Target: a bacterial diamine N-acetyltransferase.

Target sequence: MTILETERLTLRKLSVDDAPFMLDLLNQPSFIQFIGDRGVRTLDDARDFIAKRYIPAYERLGFGIYLTSLKEDQTPIGICGLVKRDGLDDVDVGYAYLPKYWSKGYASESVSAVLAYARDELGIHRILGITTPDNTGSIRVLEKAGLKFERMVTLPGEEADLKLFAMDV

Starting binder: METPRQRFERVARELLQPARTEAEEREQARLIDEFMKEIGEELDKQGGLGIQISEESRKLFLALHERYKELEKKLQ

The predicted pose of the binder on its target:
Amino acid sequence: MTILETERLTLRKLSVDDAPFMLDLLNQPSFIQFIGDRGVRTLDDARDFIAKRYIPAYERLGFGIYLTSLKEDQTPIGICGLVKRDGLDDVDVGYAYLPKYWSKGYASESVSAVLAYARDELGIHRILGITTPDNTGSIRVLEKAGLKFERMVTLPGEEADLKLFAMDV
Amino acid sequence: METPRQRFERVARELLQPARTEAEEREQARLIDEFMKEIGEELDKQGGLGIQISEESRKLFLALHERYKELEKKLQ
């Protein structure tokens, strides 16, 4: 069920049938390094992960992480959406794409669309983006989408400061 | 005292010490798998997609991941 479309992309809720794509994405070296290893090793692990970690958020929160696919042929290329993290009062935008789809403007395109969806359909007035100071790619994505740097923040259990970007709508 | 990041890095380095026998390799694989599942659960409790803030932590995550895959393939 499509949540939104952009010029080149469709975004929809994940289902357990997306497990082959999610297994590939979650095991990319870049995902492991920058996001972490969730111990998802098999298709059954991926089905379980989707069912337990992603799908419940749609009902509980009214939003979550969506599958991002190319509109032209429905090839899945990444994930993008909104998360609610403990320790912050507002939702933040998150995304991850397979490396072959980097540097094509897809992340900015999907993030911008998710922000508009949050404002217009979910009534969300303030959206955050959080990234490490050295992640210039993520910073550019957030800035192009209209988020502005506000302050450094240290999340619970972390030592190092992160850049917090925000968009008030 | 020791932060969660410092604990992760210390335990990861301990788990990556060379294993000398097949029995040690099987134990190493089991311990890496258990540790990464523990860490994954901690990330899930925080919400969000997760953010690895330390270059050392990023290297250790990848090293643990690759070592586990190597052992899984070797020890089938």

Each effect reported here reflects how the interface of a predicted complex is rated, so structures and outcomes alike are computed, not measured.

## Round 1: D44L, G50K

Binder D44, in helix 2, forms salt bridges with target R38 and R53, while loop residue G50 grazes target F34, I35, R38 and R85. The variant scores far below the starting design and has no reliable pose. Leucine cannot pair with arginines, and lysine adds positive charge near them, so either swap could be responsible.

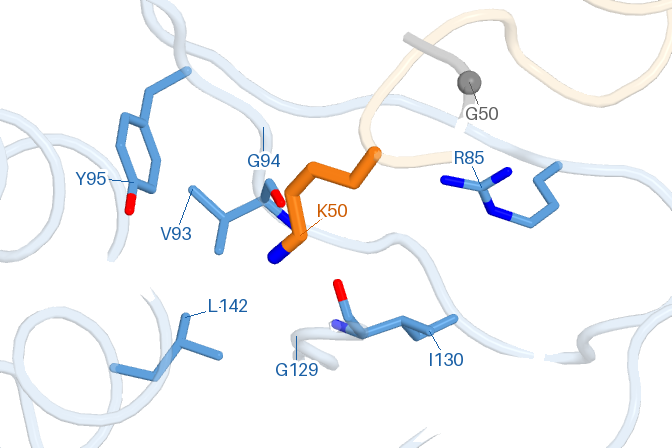
G50K on the starting pose near target R85, Y95 and I130, with the old side chain gray, the new one orange and target residues blue. Only one of the repeated predictions is pictured each time, with dashes for its possible hydrogen bonds; some don't hold up in repeat predictions, and the text doesn't count them.

## Round 2: M36A, Q52I, I53S

Binder M36, in helix 2, rests on target D37. In the loop, Q52 packs and hydrogen-bonds along target Q33–I35, and I53 contacts target T132, E158, A160 and L162.

These swaps are expected to enhance affinity greatly, and the variant becomes the current lead. The pose shifts: I52 packs against target F34 and I35, while A36 and S53 make only light contact. Isoleucine plausibly suits that nonpolar patch, and smaller side chains may let the binder resettle, but no swap can be credited alone.

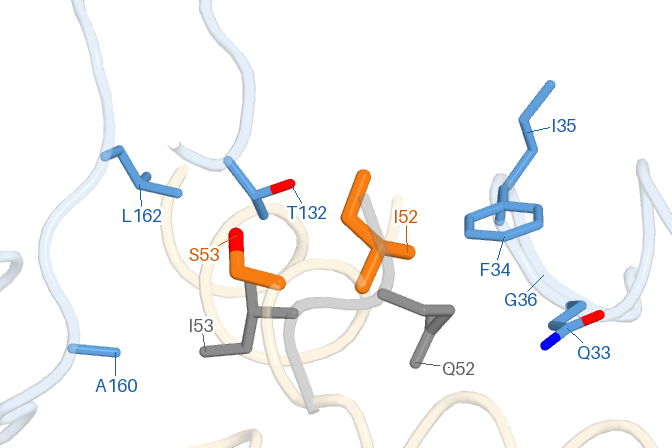
Q52I and I53S with target F34, I35, T132 and L162.

## Round 3: E41D, D44I, H65L

Binder E41 brushes target R53, D44 pairs with target R38 and R53, and H65, in helix 3, lies against target N27 and I32. The result scores far below the current lead, with no dependable placement. Removing the D44 charge is a recurring suspect, though the other swaps may contribute.

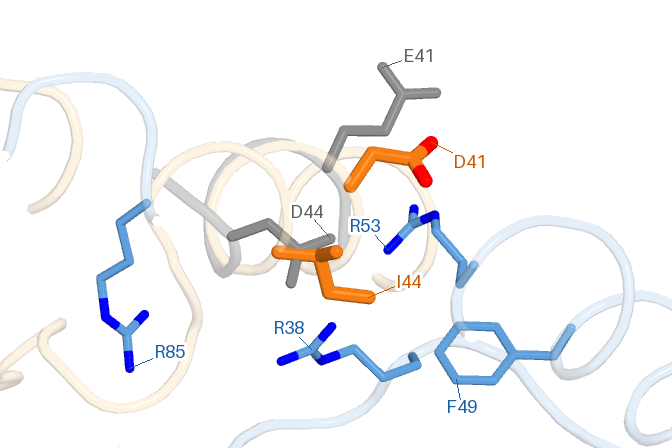
D44I and E41D on the lead's pose, near target R38 and R53.

## Round 4: L43F, L49V, R58K

Binder L43 (helix 2) packs on target G36 and R38, L49 (loop) on target R85 and I130, and R58 (helix 3) on target Q33 and F34. A large reduction in affinity is expected.

In a shifted pose, F43 keeps R38 but loses G36, and V49 moves to I35. K58 holds its packing and gains a salt bridge to target D134. The changed shapes at 43 and 49 may therefore be the likelier problem.

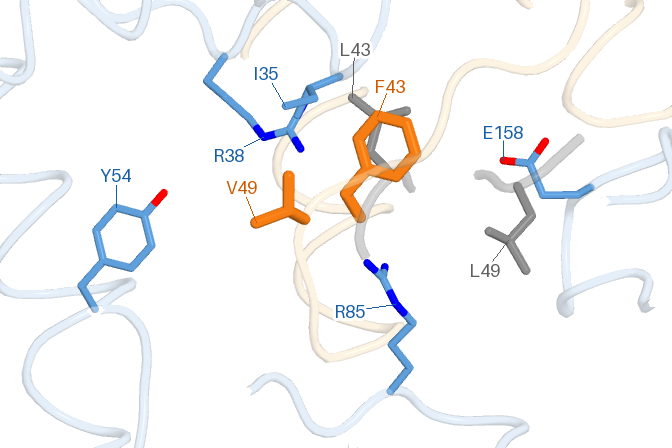
L49V and L43F in the new pose, with target I35, R38 and R85.

## Round 5: I32D, D44Q, R58K

Binder I32 grazes target R41, D44 bridges target R38 and R53, and R58 contacts target Q33 and F34. This combination scores well below the current lead, by a large margin. The binder moves, D32 and Q44 find no stable partners, and K58 keeps only Q33. Polarity without charge may be insufficient at 44, though that swap is not isolated here.

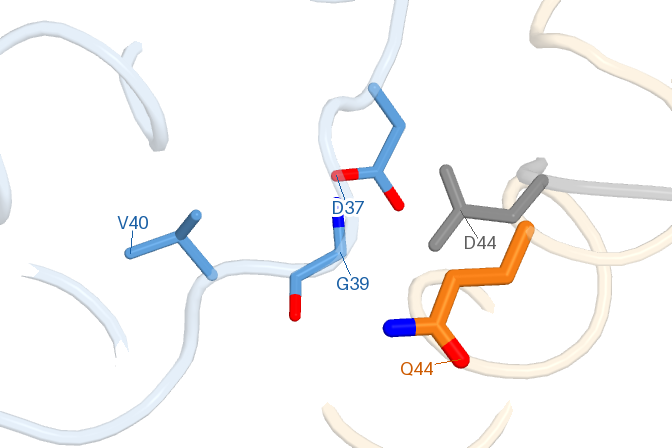
D44Q in the new pose, with target D37, G39 and V40.

## Round 6: I32T, E41V, F61V

Binder I32 and E41 lightly touch target R41 and R53, respectively. F61, in helix 3, covers target I32, G36 and D37. The swaps are expected to reduce affinity sharply, and no convincing pose emerges. Valine may be too short to replace the ring at 61, but there are no new contacts to confirm this.

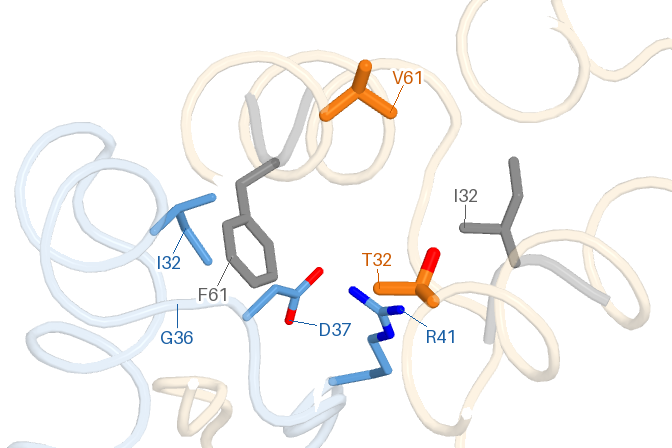
F61V and I32T on the lead's pose, with target I32, G36, D37 and R41.

## Round 7: R58W, L62F

On helix 3, binder R58 leans on target Q33 and F34, and L62 on target P29, I32 and Q33. The pair scores far below the current lead and leaves the binder's placement uncertain. Two large rings may crowd this face of the target.

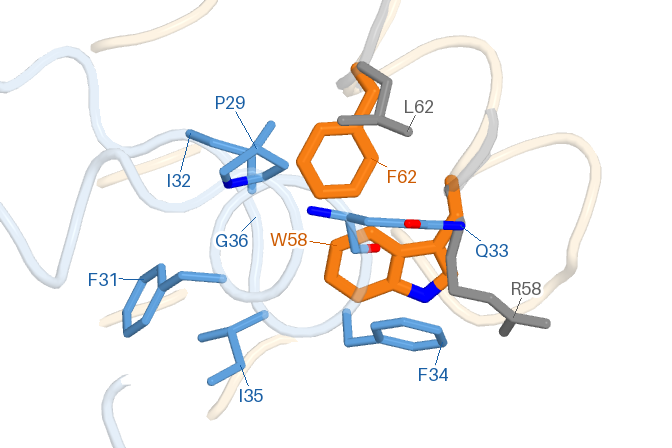
R58W and L62F on the lead's pose, beside target P29, I32, Q33 and F34.

## Round 8: Y68Q

Binder Y68, further along helix 3, packs against target R41. The swap is expected to reduce affinity. Q68 only skims R41, and binder K37 loses its hydrogen bond to the target G39 backbone. A broad ring probably supports the arginine better than a small polar amide does.

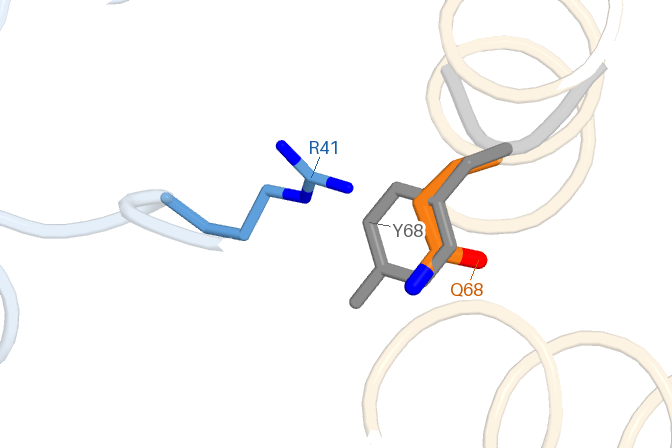
Y68Q beside target R41.

## Round 9: D44F

Binder D44, the partner of target R38 and R53, is now swapped alone. The variant scores far below the current lead, without a trustworthy pose. Lost charge, added bulk or both could explain it.

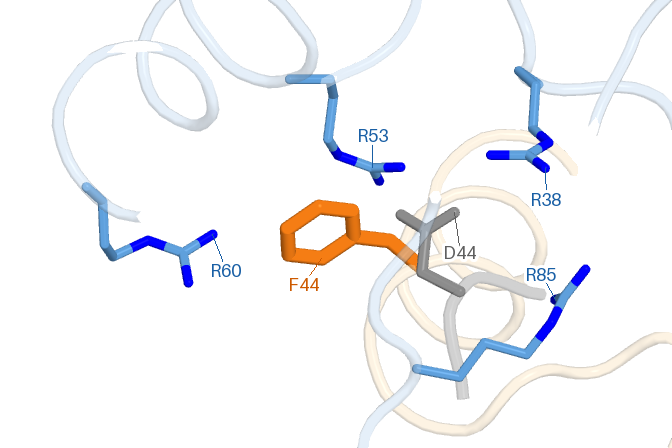
D44F on the lead's pose, among target R38, R53, R60 and R85.

## Round 10: D44A

The same salt-bridging aspartate becomes alanine. Affinity is expected to be greatly reduced. A44 makes only glancing contact with target R53, R85 and D86, and both bridges are gone. Since a small side chain also fares badly, the missing negative charge best explains the results across the swaps at 44.

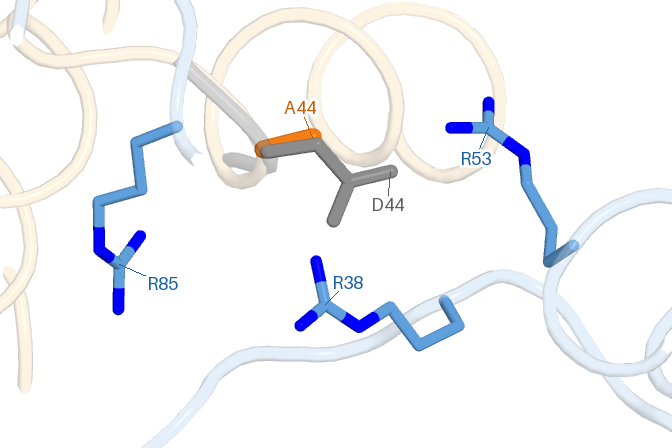
D44A with target R38, R53 and R85.

## Round 11: K37L, Q46R, F61H

In helix 2, binder K37 hydrogen-bonds to the target G39 backbone, while Q46 makes a backbone hydrogen bond with target D86 and packs on target G87, L88 and L155. F61 covers target I32, G36 and D37.

Together the swaps score far below the current lead. All three new residues barely reach the target, and both hydrogen bonds disappear, so the cost may be spread over several sites.

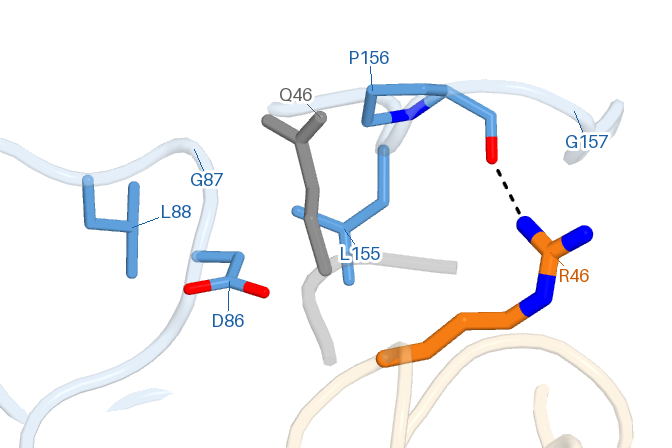
Q46R near target D86, G87, L88 and L155.

## Round 12: S53A, F61M

Binder S53 grazes target T132 and L162, and F61 sits on target I32, G36 and D37. This variant scores above the current lead and replaces it.

The pose shifts, A53 packs against target A160 and L162, and M61 keeps the ring's partners. Binder T3 and R5 also regain polar contacts with target E159. Alanine may suit its nonpolar neighbors, and flexible methionine may fit more easily, but their contributions cannot be separated.

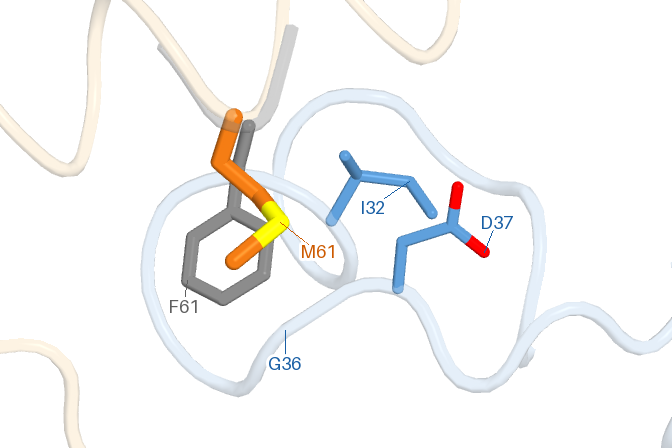
F61M against target I32, G36 and D37.

## Round 13: Q6S

Binder Q6, in helix 1, has no lasting contact with the target. The swap scores about level with the current lead and is not kept. S6 just reaches target E159, and A53 loses its contact with target A160. Position 6 appears peripheral.

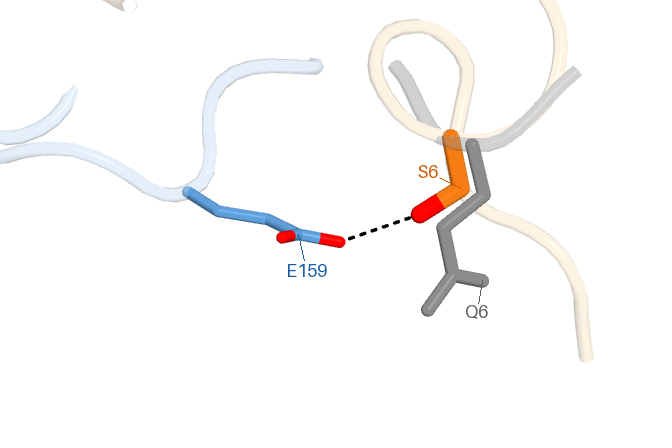
Q6S near target E159.

## Round 14: L49Y, G50E, Y68L

Binder L49 now nestles among target F31, I35, I65, G94 and Y95. G50 skims target F34, I35, R38 and R85, and Y68 lies on target R41. The swaps are expected to reduce affinity severely.

The binder shifts, Y49 leaves the pocket for target L155 and L162, and E50 has no steady partner. L68 still packs on R41, which points toward the loop swaps as the likelier cause.

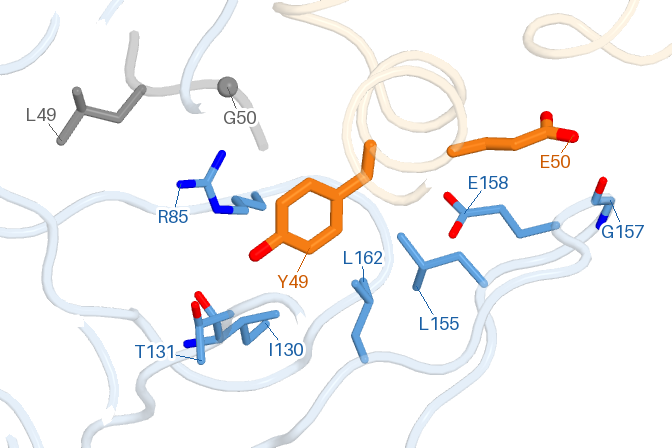
L49Y and G50E in the new pose, with target R85, L155 and L162.

## Round 15: K37Y

Binder K37 hydrogen-bonds to the target G39 backbone and sits near the like-charged target R41. Tyrosine here scores below the current lead. Y37 makes no stable contact, the pose shifts, and binder T3 and R5 lose their polar links to target E159. A slender, charged side chain may suit this polar edge better than a ring.

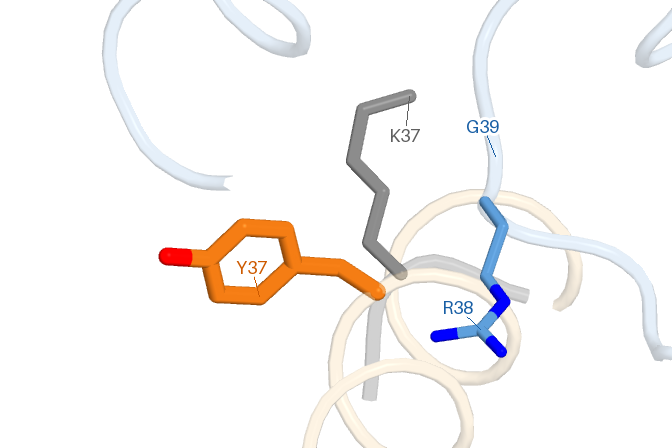
K37Y beside target R38 and G39.

## Round 16: L49V, E72L

Binder L49 occupies the pocket around target I35, I65 and Y95, whereas E72, in helix 3, has no steady partner. The variant scores far below the current lead.

In the shifted pose, V49 packs only on target L155, and binder I51 loses target I130 and L162. L72 also stays clear of the target, so the likely cause is that valine fits the pocket poorly.

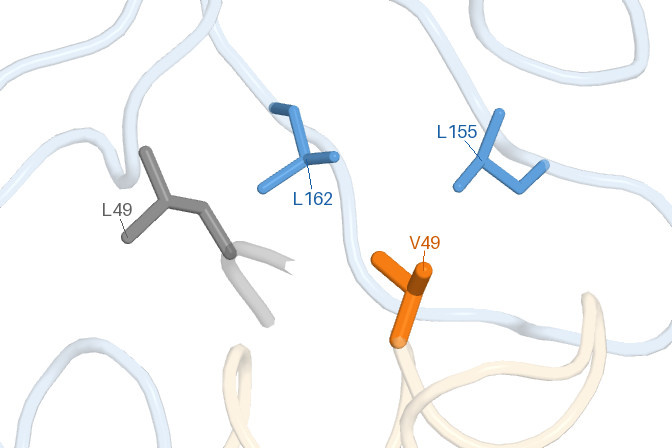
L49V in the new pose, with target L155 and L162.

## Round 17: D33K

Binder D33, in helix 2, forms a salt bridge with target R41. Reversing its charge is expected to enhance affinity, and this becomes the current lead.

K33 packs along R41 and forms a salt bridge with target D45. Binder D44 and I52 gain packing on target R38 and Q33, respectively, although K37 loses its hydrogen bond to G39. Lysine's length probably lets it lie along the arginine while reaching an acidic partner.

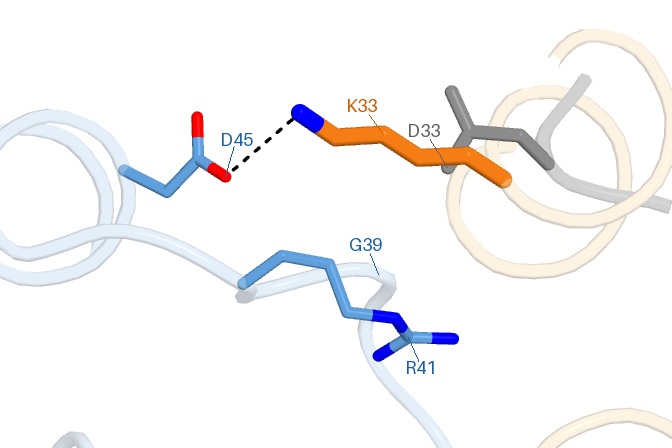
D33K with target G39, R41 and D45.

## Round 18: R5F, L49K, I51V

Binder R5, in helix 1, pairs with target E159. In the loop, L49 packs on target I35, I65, G94 and Y95, and I51 on target I130 and L162. A steep reduction in affinity is expected.

F5 touches E159 without a salt bridge, K49 ends up beside the like-charged target R85, and V51 only grazes target F34 and I35. Binder I52 also loses its hold on F34. The loop appears to lose its nonpolar anchoring, though all three swaps may contribute.

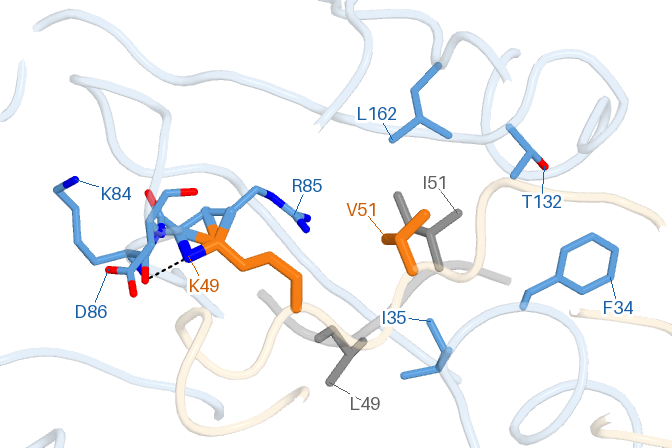
L49K and I51V with target F34, I35, R85 and L162.

## The overall best design

The round 17 design is the best, scoring far above the start with a confidently predicted interface. It carries D33K, M36A, Q52I, I53A and F61M.

Final binder: METPRQRFERVARELLQPARTEAEEREQARLIKEFAKEIGEELDKQGGLGIIASEESRKLMLALHERYKELEKKLQ

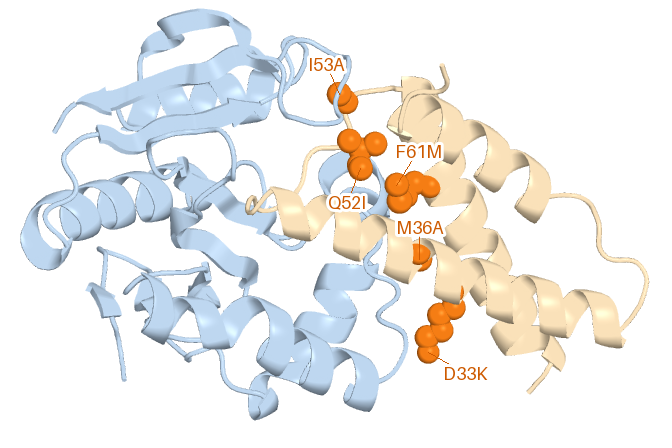
The final complex, with the target pale blue, the binder pale orange and side chains changed from the start as orange spheres.

## What this target wants

The predictions most clearly favor aspartate at binder position 44, between target R38 and R53. Every neutral replacement tried belongs to a variant that scores far lower. Single swaps also favor lysines at 33 and 37, both finally paired with target D45, and tyrosine over glutamine at 68, against target R41.

In the binder loop, the predictions favor nonpolar anchors: L49 in the pocket at target I35, I65 and Y95, I51 on target I130 and L162, and I52 on target F34 and I35, with a small residue at 53. On helix 3, R58, M61, L62 and H65 cover the target surface from N27 to D37, while R5 on helix 1 pairs with target E159. Support for these choices comes from contacts and combined swaps, so it is less certain.

Above all, the predictions argue against removing the charge at 44. More tentatively, they disfavor replacing L49, putting a charged residue at G50, or placing large rings at both 58 and 62.